Researcher: The target is the HTH-type transcriptional repressor NsrR from Mycobacteroides franklinii.

Target sequence: MQLTRFTDLGLRIVMRLAVEGPNAQLHTGDLAAQLCVSYTHATKVVARLSEIGAIESARGRHGGVCITRDGLDRRVGSLARKLERGDEVIDCDGDPPCPLRQSCRLRDALHSAQEAFFTHLDQWTVAEIARPAMERK

Starting minibinder: GKLKIDPDILEALERILANRGPENPEDFKEFGRLIDENEDAMDLFLDTLKEYDDDDDDEEADYAMMKDFYRRLIAAQ

Predicted starting complex, target first:
């Protein structure tokens, strides 16, 4: 299973800001450059993260983005779910539709595996996974 | 209505649009800082981006969005 590019970037932005802490503001252009993504893509993802409440976007002379307390305390799986569109691992309703899609045991098994992926990520908060092991030294 | 458009924003955007190759990080850093400091320009930029699908993340889509934003900035003067 592979996360969308949108979700991948969203998790990377949140981790980048979490490492800087709640008092650090970064401009979206700096985030885009540091993460090697286009400015427009980064801006779209930042807007979505702000809607979710994981980051705060301030405008004007003192503008930038920073992690919120809610963002730091949020479970990684919960954040990843909100960034994903909920697409299934395989496209049972594609063109042509899978002829077995009504009561498909493979579909059920893959759905369960996808949920297990996100549930596994819920064992960490953003703050916990952003903290490097060496930081305690 | 009319917006107060910082001429530096238009100049930075014109440089971005004239470069049809890979993204130039320095031009986008300057553009981003100027946009972040101008609430009206940022609001218009976000409104522009809302009209494009999240799946539109390739270089052609990026340039289309920037061209659309430039057009809207000019119209708003």
């Amino acid at each position: 299973m592979q996360l969308t590019r949108f979700t991948d970037l969203g998790l990377r932005i949140v981790m980048r800001l979490a490492v800087e802490g709640p008092n650090a503001q970064l401009h979206t252009g700096d985030l885009a450059a540091q993460l090697c993504v286009s400015y427009t893509h980064a801006t779209k993802v930042v807007a979505r993260l702000s809607e979710i409440g994981a980051i705060e976007s301030a405008r004007g002379r003192h503008g930038g983005v920073c992690i919120t307390r809610d963002g730091l305390d949020r479970r990684v799986g919960s954040l990843a779910r909100k960034l994903e569109r909920g697409d299934e691992v395989i496209d049972c309703d594609g063109d042509p539709p899978c002829p077995l899609r009504q009561s498909c045991r493979l579909r059920d098994a893959l759905h369960s595996a996808q949920e297990a992926f996100f549930t596994h990520l819920d064992q960490w908060t953003v703050a916990e996974i952003a903290r490097p092991a060496m930081e305690r030294k | 209505g009319k917006l107060k458009i910082d001429p530096d924003i238009l100049e930075a955007l014109e440089r971005i649009l004239a470069n049809r190759g890979p993204e130039n990080p320095e031009d986008f850093k300057e553009f981003g800082r100027l946009i972040d400091e101008n609430e009206d320009a940022m609001d218009l930029f976000l409104d522009t981006l809302k009209e494009y699908d999240d799946d539109d993340d390739d270089e052609e889509a990026d340039y289309a969005m920037m061209k659309d934003f430039y057009r809207r900035l000019i119209a708003a003067q």

Modeller: Every structure and outcome here comes from computation, with nothing measured in an assay.

Researcher: Is the candidate with D43S and D56E a stronger binder than the starting template?

Modeller: No, it is predicted to be weaker. D43, in the binder's third helix, forms a salt bridge with target R59, which short, neutral serine cannot replace. Binder loop residue 56 loses only a faint touch on target K44. The salt bridge is the likelier cause, though the changes come together.

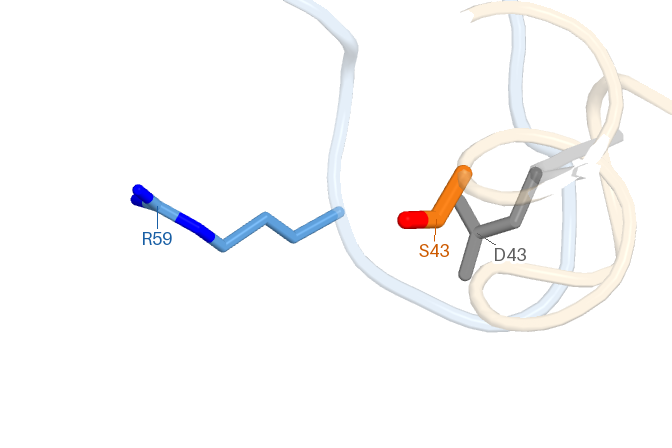
D43S beside target R59, with the old side chain gray, the new one orange and the target's residues blue. The close-ups each come from a single predicted structure, whose polar contacts are dashed; the description keeps to bonds found in a majority of the models.

Researcher: Would dropping D36T from the panel mean missing a better binder?

Modeller: No, predicted binding declines. In the binder's second helix, threonine keeps the backbone hydrogen bond to target G60 but loses aspartate's hydrogen bond to target H27. Several contacts with target T40 also go. A carboxylate may suit this spot better than a short, branched side chain.

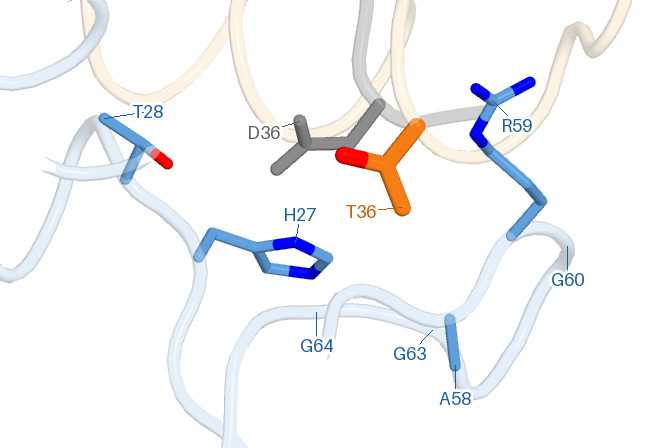
D36T among target H27, T28, G60 and G63.

Researcher: Is the effect of E23K with D54Q positive, negative or null?

Modeller: Negative for predicted affinity. Both sit in binder loops. E23 lies against target S38 and hydrogen-bonds to the backbone of target Y39, while lysine finds no lasting partner. Residue 54 trades contact with target F6 for a backbone hydrogen bond to target K44. The charge reversal may cost more, but it isn't isolated.

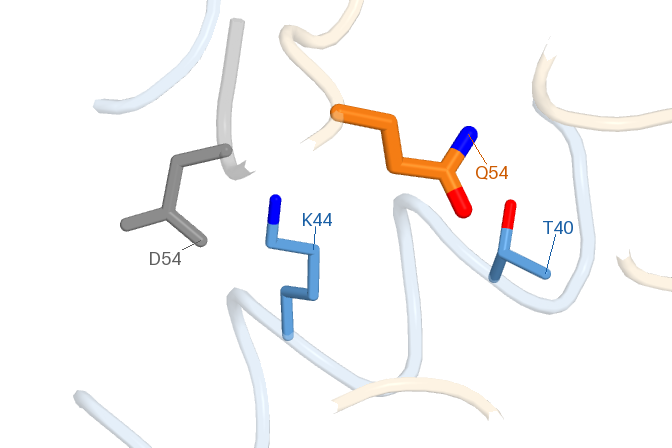
D54Q near target T40 and K44, with the old binder laid onto the new pose.

Researcher: Does binding get worse or better with D36L and E37Y?

Modeller: Worse, by the prediction, and the binder cannot be placed reliably. In the template, these acids meet target H27, G60 and R61. Two greasier side chains plausibly suit that polar patch poorly, but there are no trustworthy new contacts to check.

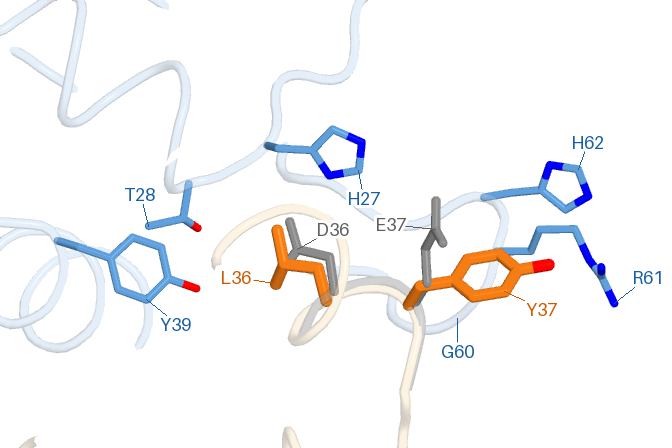
D36L and E37Y near target H27, G60 and R61, laid onto the earlier pose.

Researcher: Does G32W with D36Q give a stronger binder?

Modeller: No, a much weaker one is predicted, again with uncertain placement. Binder G32, in the second helix, just grazes target Y39, so tryptophan may have no room. Glutamine also removes the charge beside target H27. Either could be responsible.

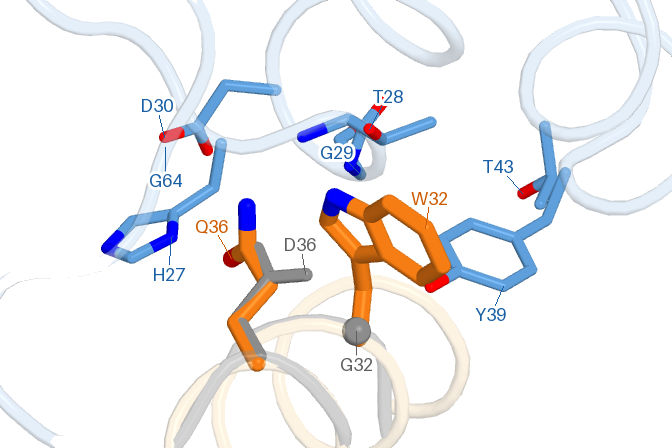
G32W and D36Q near target H27 and Y39, laid onto the earlier pose.

Researcher: I'm tempted to drop I35V. Would I miss a better binder?

Modeller: No, it is expected to bind about the same, so the template stays. Binder I35 only brushes target Y39. Valine, one carbon smaller, loses a touch that apparently contributes little here.

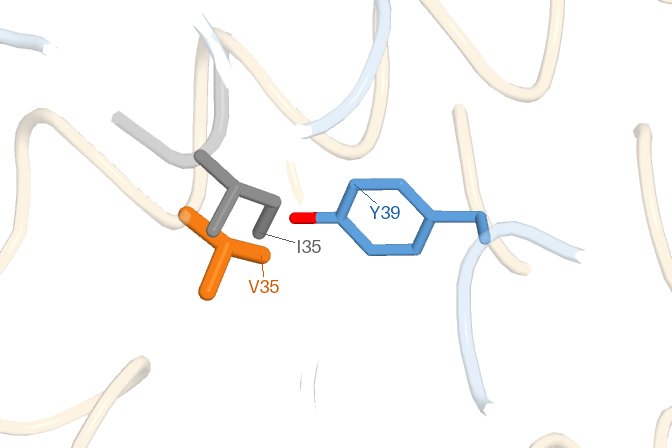
I35V beside target Y39.

Researcher: What is the effect on affinity of I35Y with D36E?

Modeller: Strongly negative in the model, with no dependable binding pose. Tyrosine puts a large ring near target Y39, while glutamate lengthens the acid facing target H27. Crowding is possible, but this pair can't show which change is at fault.

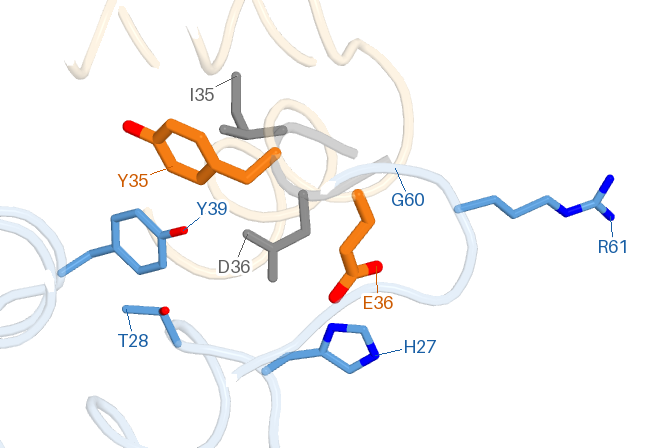
I35Y and D36E near target H27, T28 and Y39.

Researcher: Does binding get worse or better with M66E?

Modeller: Better, the prediction says. Methionine in the binder's fourth helix simply rests against target T40. Glutamate keeps that contact and adds a hydrogen bond, a likely gain beside a threonine hydroxyl. Elsewhere, binder I35 settles against target Y39, and binder D36 swaps its hydrogen bond to target H27 for bonds to Y39 and the G29 backbone. This candidate becomes the template.

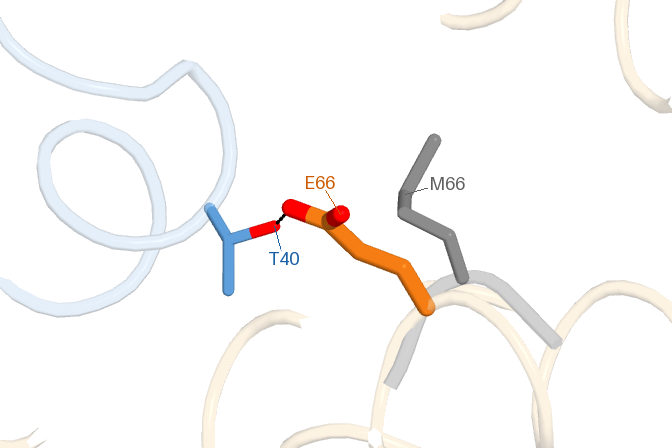
M66E beside target T40.

Researcher: Is the candidate with E59R and E66Y stronger than that template?

Modeller: No, it is modelled as far weaker. Tyrosine still hydrogen-bonds to target T40 but loses the close fit. The binder shifts, undoing the new contacts of its I35 and D36. Residue 59, also in the fourth helix, has no persistent partner before or after, though its charge reversal could still matter.

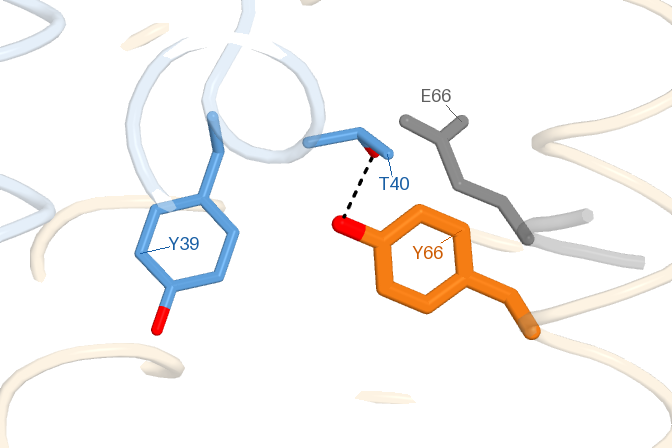
E66Y near target Y39 and T40.

Researcher: Would leaving out M42K mean missing a better binder?

Modeller: No, predicted binding is about equal, and the change isn't kept. In the binder's third helix, methionine lies against target R59, whereas lysine hydrogen-bonds to target Y39. Binder E39 loses its contact with target R59 too. The gain and losses may cancel.

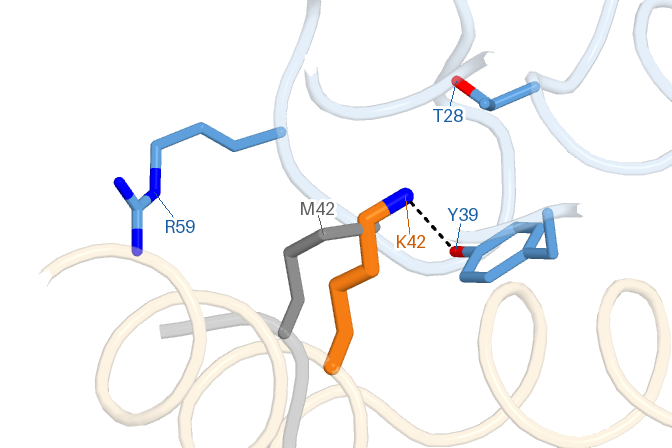
M42K among target T28, Y39 and R59.

Researcher: Is F28L with K29R positive, negative or null for affinity?

Modeller: Positive, as computed. Both lie in the binder's second helix. Phenylalanine touches target V37 and S38, while leucine sits against target A33. Arginine keeps lysine's contact with that alanine and adds a salt bridge to target D30. Binder E66 also gains a bond to the backbone of target T40. The salt bridge is a plausible reason, but neither change is isolated, and both enter the template.

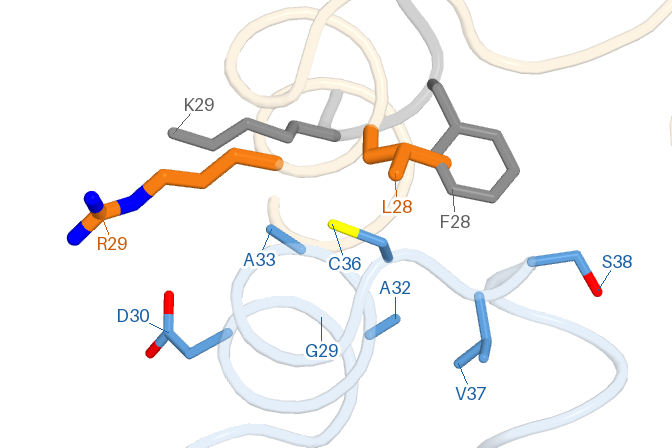
F28L and K29R near target D30, A33, V37 and S38.

Researcher: How does binding move with D43Q and E66L?

Modeller: It is expected to get much worse. Neutral glutamine loses the salt bridge to target R59. Leucine cannot make glutamate's hydrogen bonds to the side chain and backbone of target T40, and hardly reaches it. Losing two polar anchors together probably explains the size of the drop.

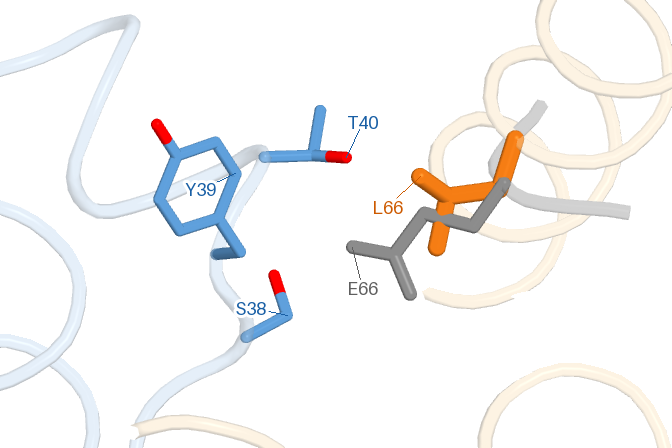
E66L near target S38, Y39 and T40.

Researcher: Does E39D with D43H bind more strongly than the template?

Modeller: No, more weakly in the prediction. In the binder's third helix, residue 39 goes from skimming target R59 and G60 to bonding with the backbone of target R61. Histidine, however, gives up the salt bridge to target R59, and binder R29 loses its own to target D30. Those losses seem to outweigh the new bond.

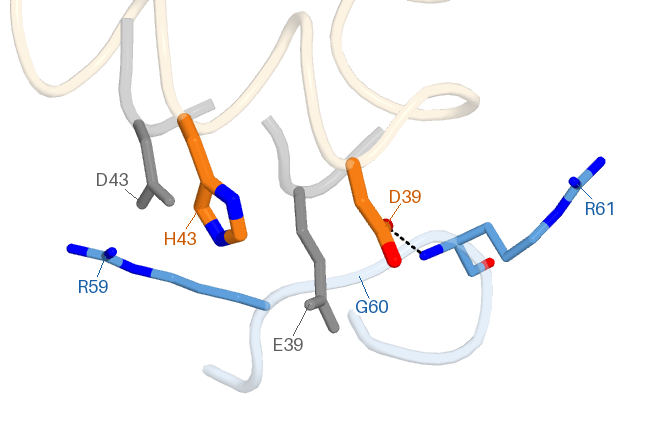
E39D and D43H near target R59, G60 and R61.

Researcher: And if I drop E39D paired with E66L, do I miss a better binder?

Modeller: No, computed binding falls sharply. Binder residue 39 stays marginal beside target R59, while leucine again forfeits the hydrogen bonds to target T40. Binder I35 and D36 also lose interactions with target Y39. Both E66L candidates fall far, which points to that change, although it never appears alone.

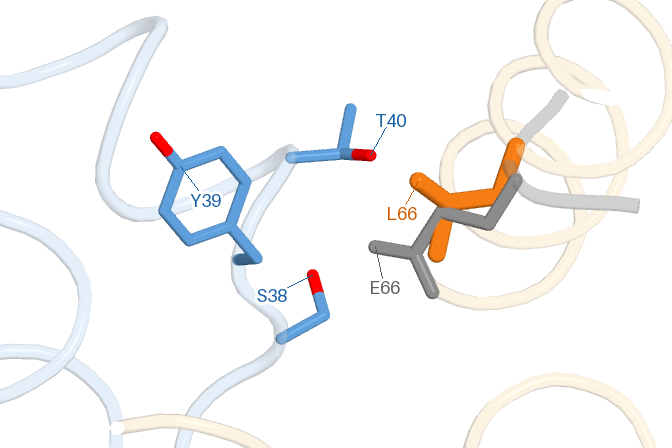
E66L beside target T40, with S38 and Y39 nearby.

Researcher: What effect do L46Q and D62Q have on affinity?

Modeller: A negative one, in the model. Binder residue 46, in the third helix, is only loosely near target T43 either way. D62, in the fourth, hydrogen-bonds to target S38 and forms a salt bridge with target K44, whereas glutamine keeps only the contact with target T40. That loss may explain it, though replacing leucine could also disturb the binder's own packing.

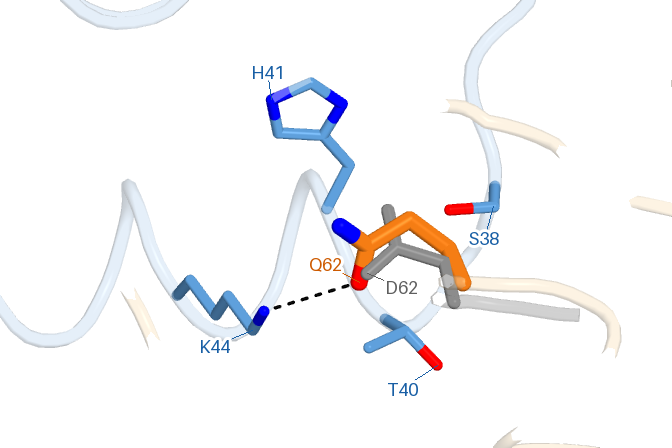
D62Q among target S38, T40, H41 and K44.

Researcher: Is binding worse or better with D36P and E37D?

Modeller: Much worse, the model suggests. Proline loses the hydrogen bonds to target G29 and Y39 and probably distorts the helix. Binder residue 37 leaves target R61 and bonds to target T28, H62 and G64, but the binder shifts, and its L28, R29 and F31 lose contacts. New bonds apparently don't repay that displacement.

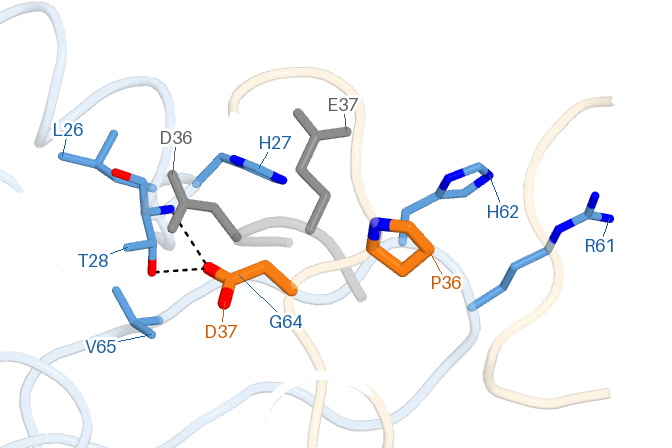
D36P and E37D near target H27, T28, R61 and H62, with the old binder laid onto the new pose.

Researcher: Is the candidate with D36E and D62N a stronger binder?

Modeller: Yes, it is predicted to be stronger, and it becomes the template. The longer glutamate hydrogen-bonds to target H27, Y39 and the T28 backbone, though aspartate's bond to target G29 goes. Asparagine stays against target T40, loses the bond to S38 and holds K44 by a hydrogen bond instead of a salt bridge. Binder D56 now pairs with that lysine. The credit can't be divided, but the result suggests I35Y was the trouble in the earlier D36E pair, albeit on a different template.

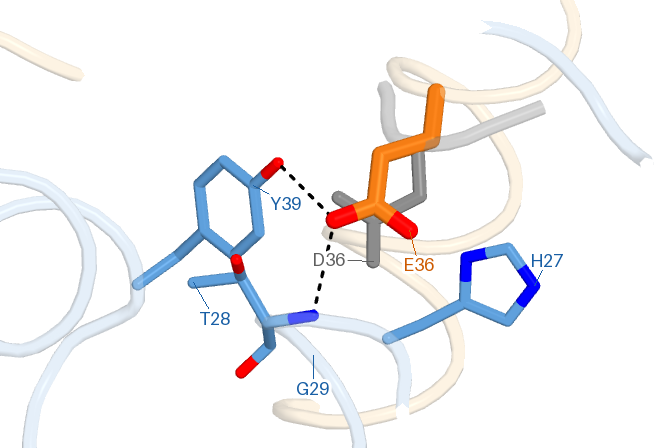
D36E among target H27, T28, G29 and Y39.

Researcher: Would skipping L28T with D54M cost me a better binder?

Modeller: No, modelled binding is about level, so neither is kept. Threonine still touches target A32 and A33 but loses leucine's reach to target C36, V37 and S38. Methionine lies closer against target K44 than aspartate does. In the same binder loop, D55 gains a salt bridge to target R48 while D56 loses contacts, so the trades may balance.

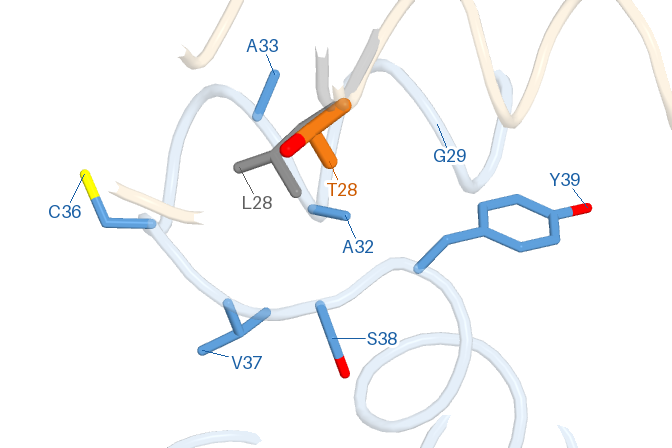
L28T near target A32, A33, C36, V37 and S38.

Researcher: Is E39I with D43P positive, negative or null?

Modeller: Strongly negative for predicted affinity, with no reliable placement. Both template residues hold target R59, E39 through a backbone hydrogen bond and D43 through its salt bridge. The changes remove both charges, and proline probably disrupts the binder's third helix.

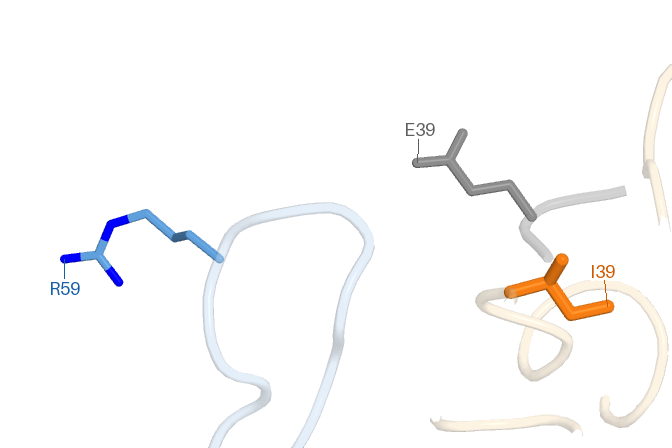
E39I beside target R59.

Researcher: Which design is best overall?

Modeller: The one carrying F28L, K29R, D36E, D62N and M66E. Its predicted binding is far better than the start's, with a confidently modelled interface.

Final sequence: GKLKIDPDILEALERILANRGPENPEDLREFGRLIEENEDAMDLFLDTLKEYDDDDDDEEANYAMEKDFYRRLIAAQ

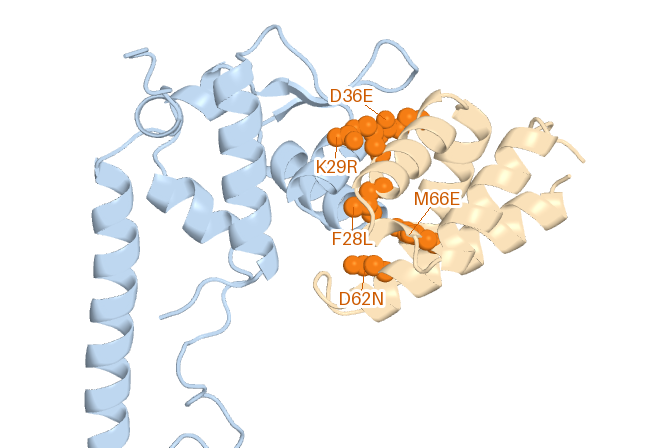
The final complex, with the target pale blue, the binder pale orange and side chains that differ from the start as orange spheres.

Researcher: What does this target want from a binder?

Modeller: The predictions favor acids at three binder positions: glutamate at 66 for target T40, glutamate at 36 for target H27, T28 and Y39, and aspartate at 43 for target R59. They also favor arginine at 29 opposite target D30 and a short polar residue at 62 beside target K44, though both rest on paired changes.

Around those anchors, binder F31, I35 and F45 provide nonpolar contact with target Y39, and binder L28 covers target A32 and A33. Binder D56, D57 and E59 add polar contacts around target R5, H41 and K44. Positions 28, 42 and 54 appear to allow some variation, as does valine at 35.

The predictions argue against removing the acids at 36, 43 or 66, placing large rings at 32 or 35, reversing the charge at 23 or 59, and putting proline in the contacting helices. Most of those warnings come from pairs, so the blame on any single change remains an inference.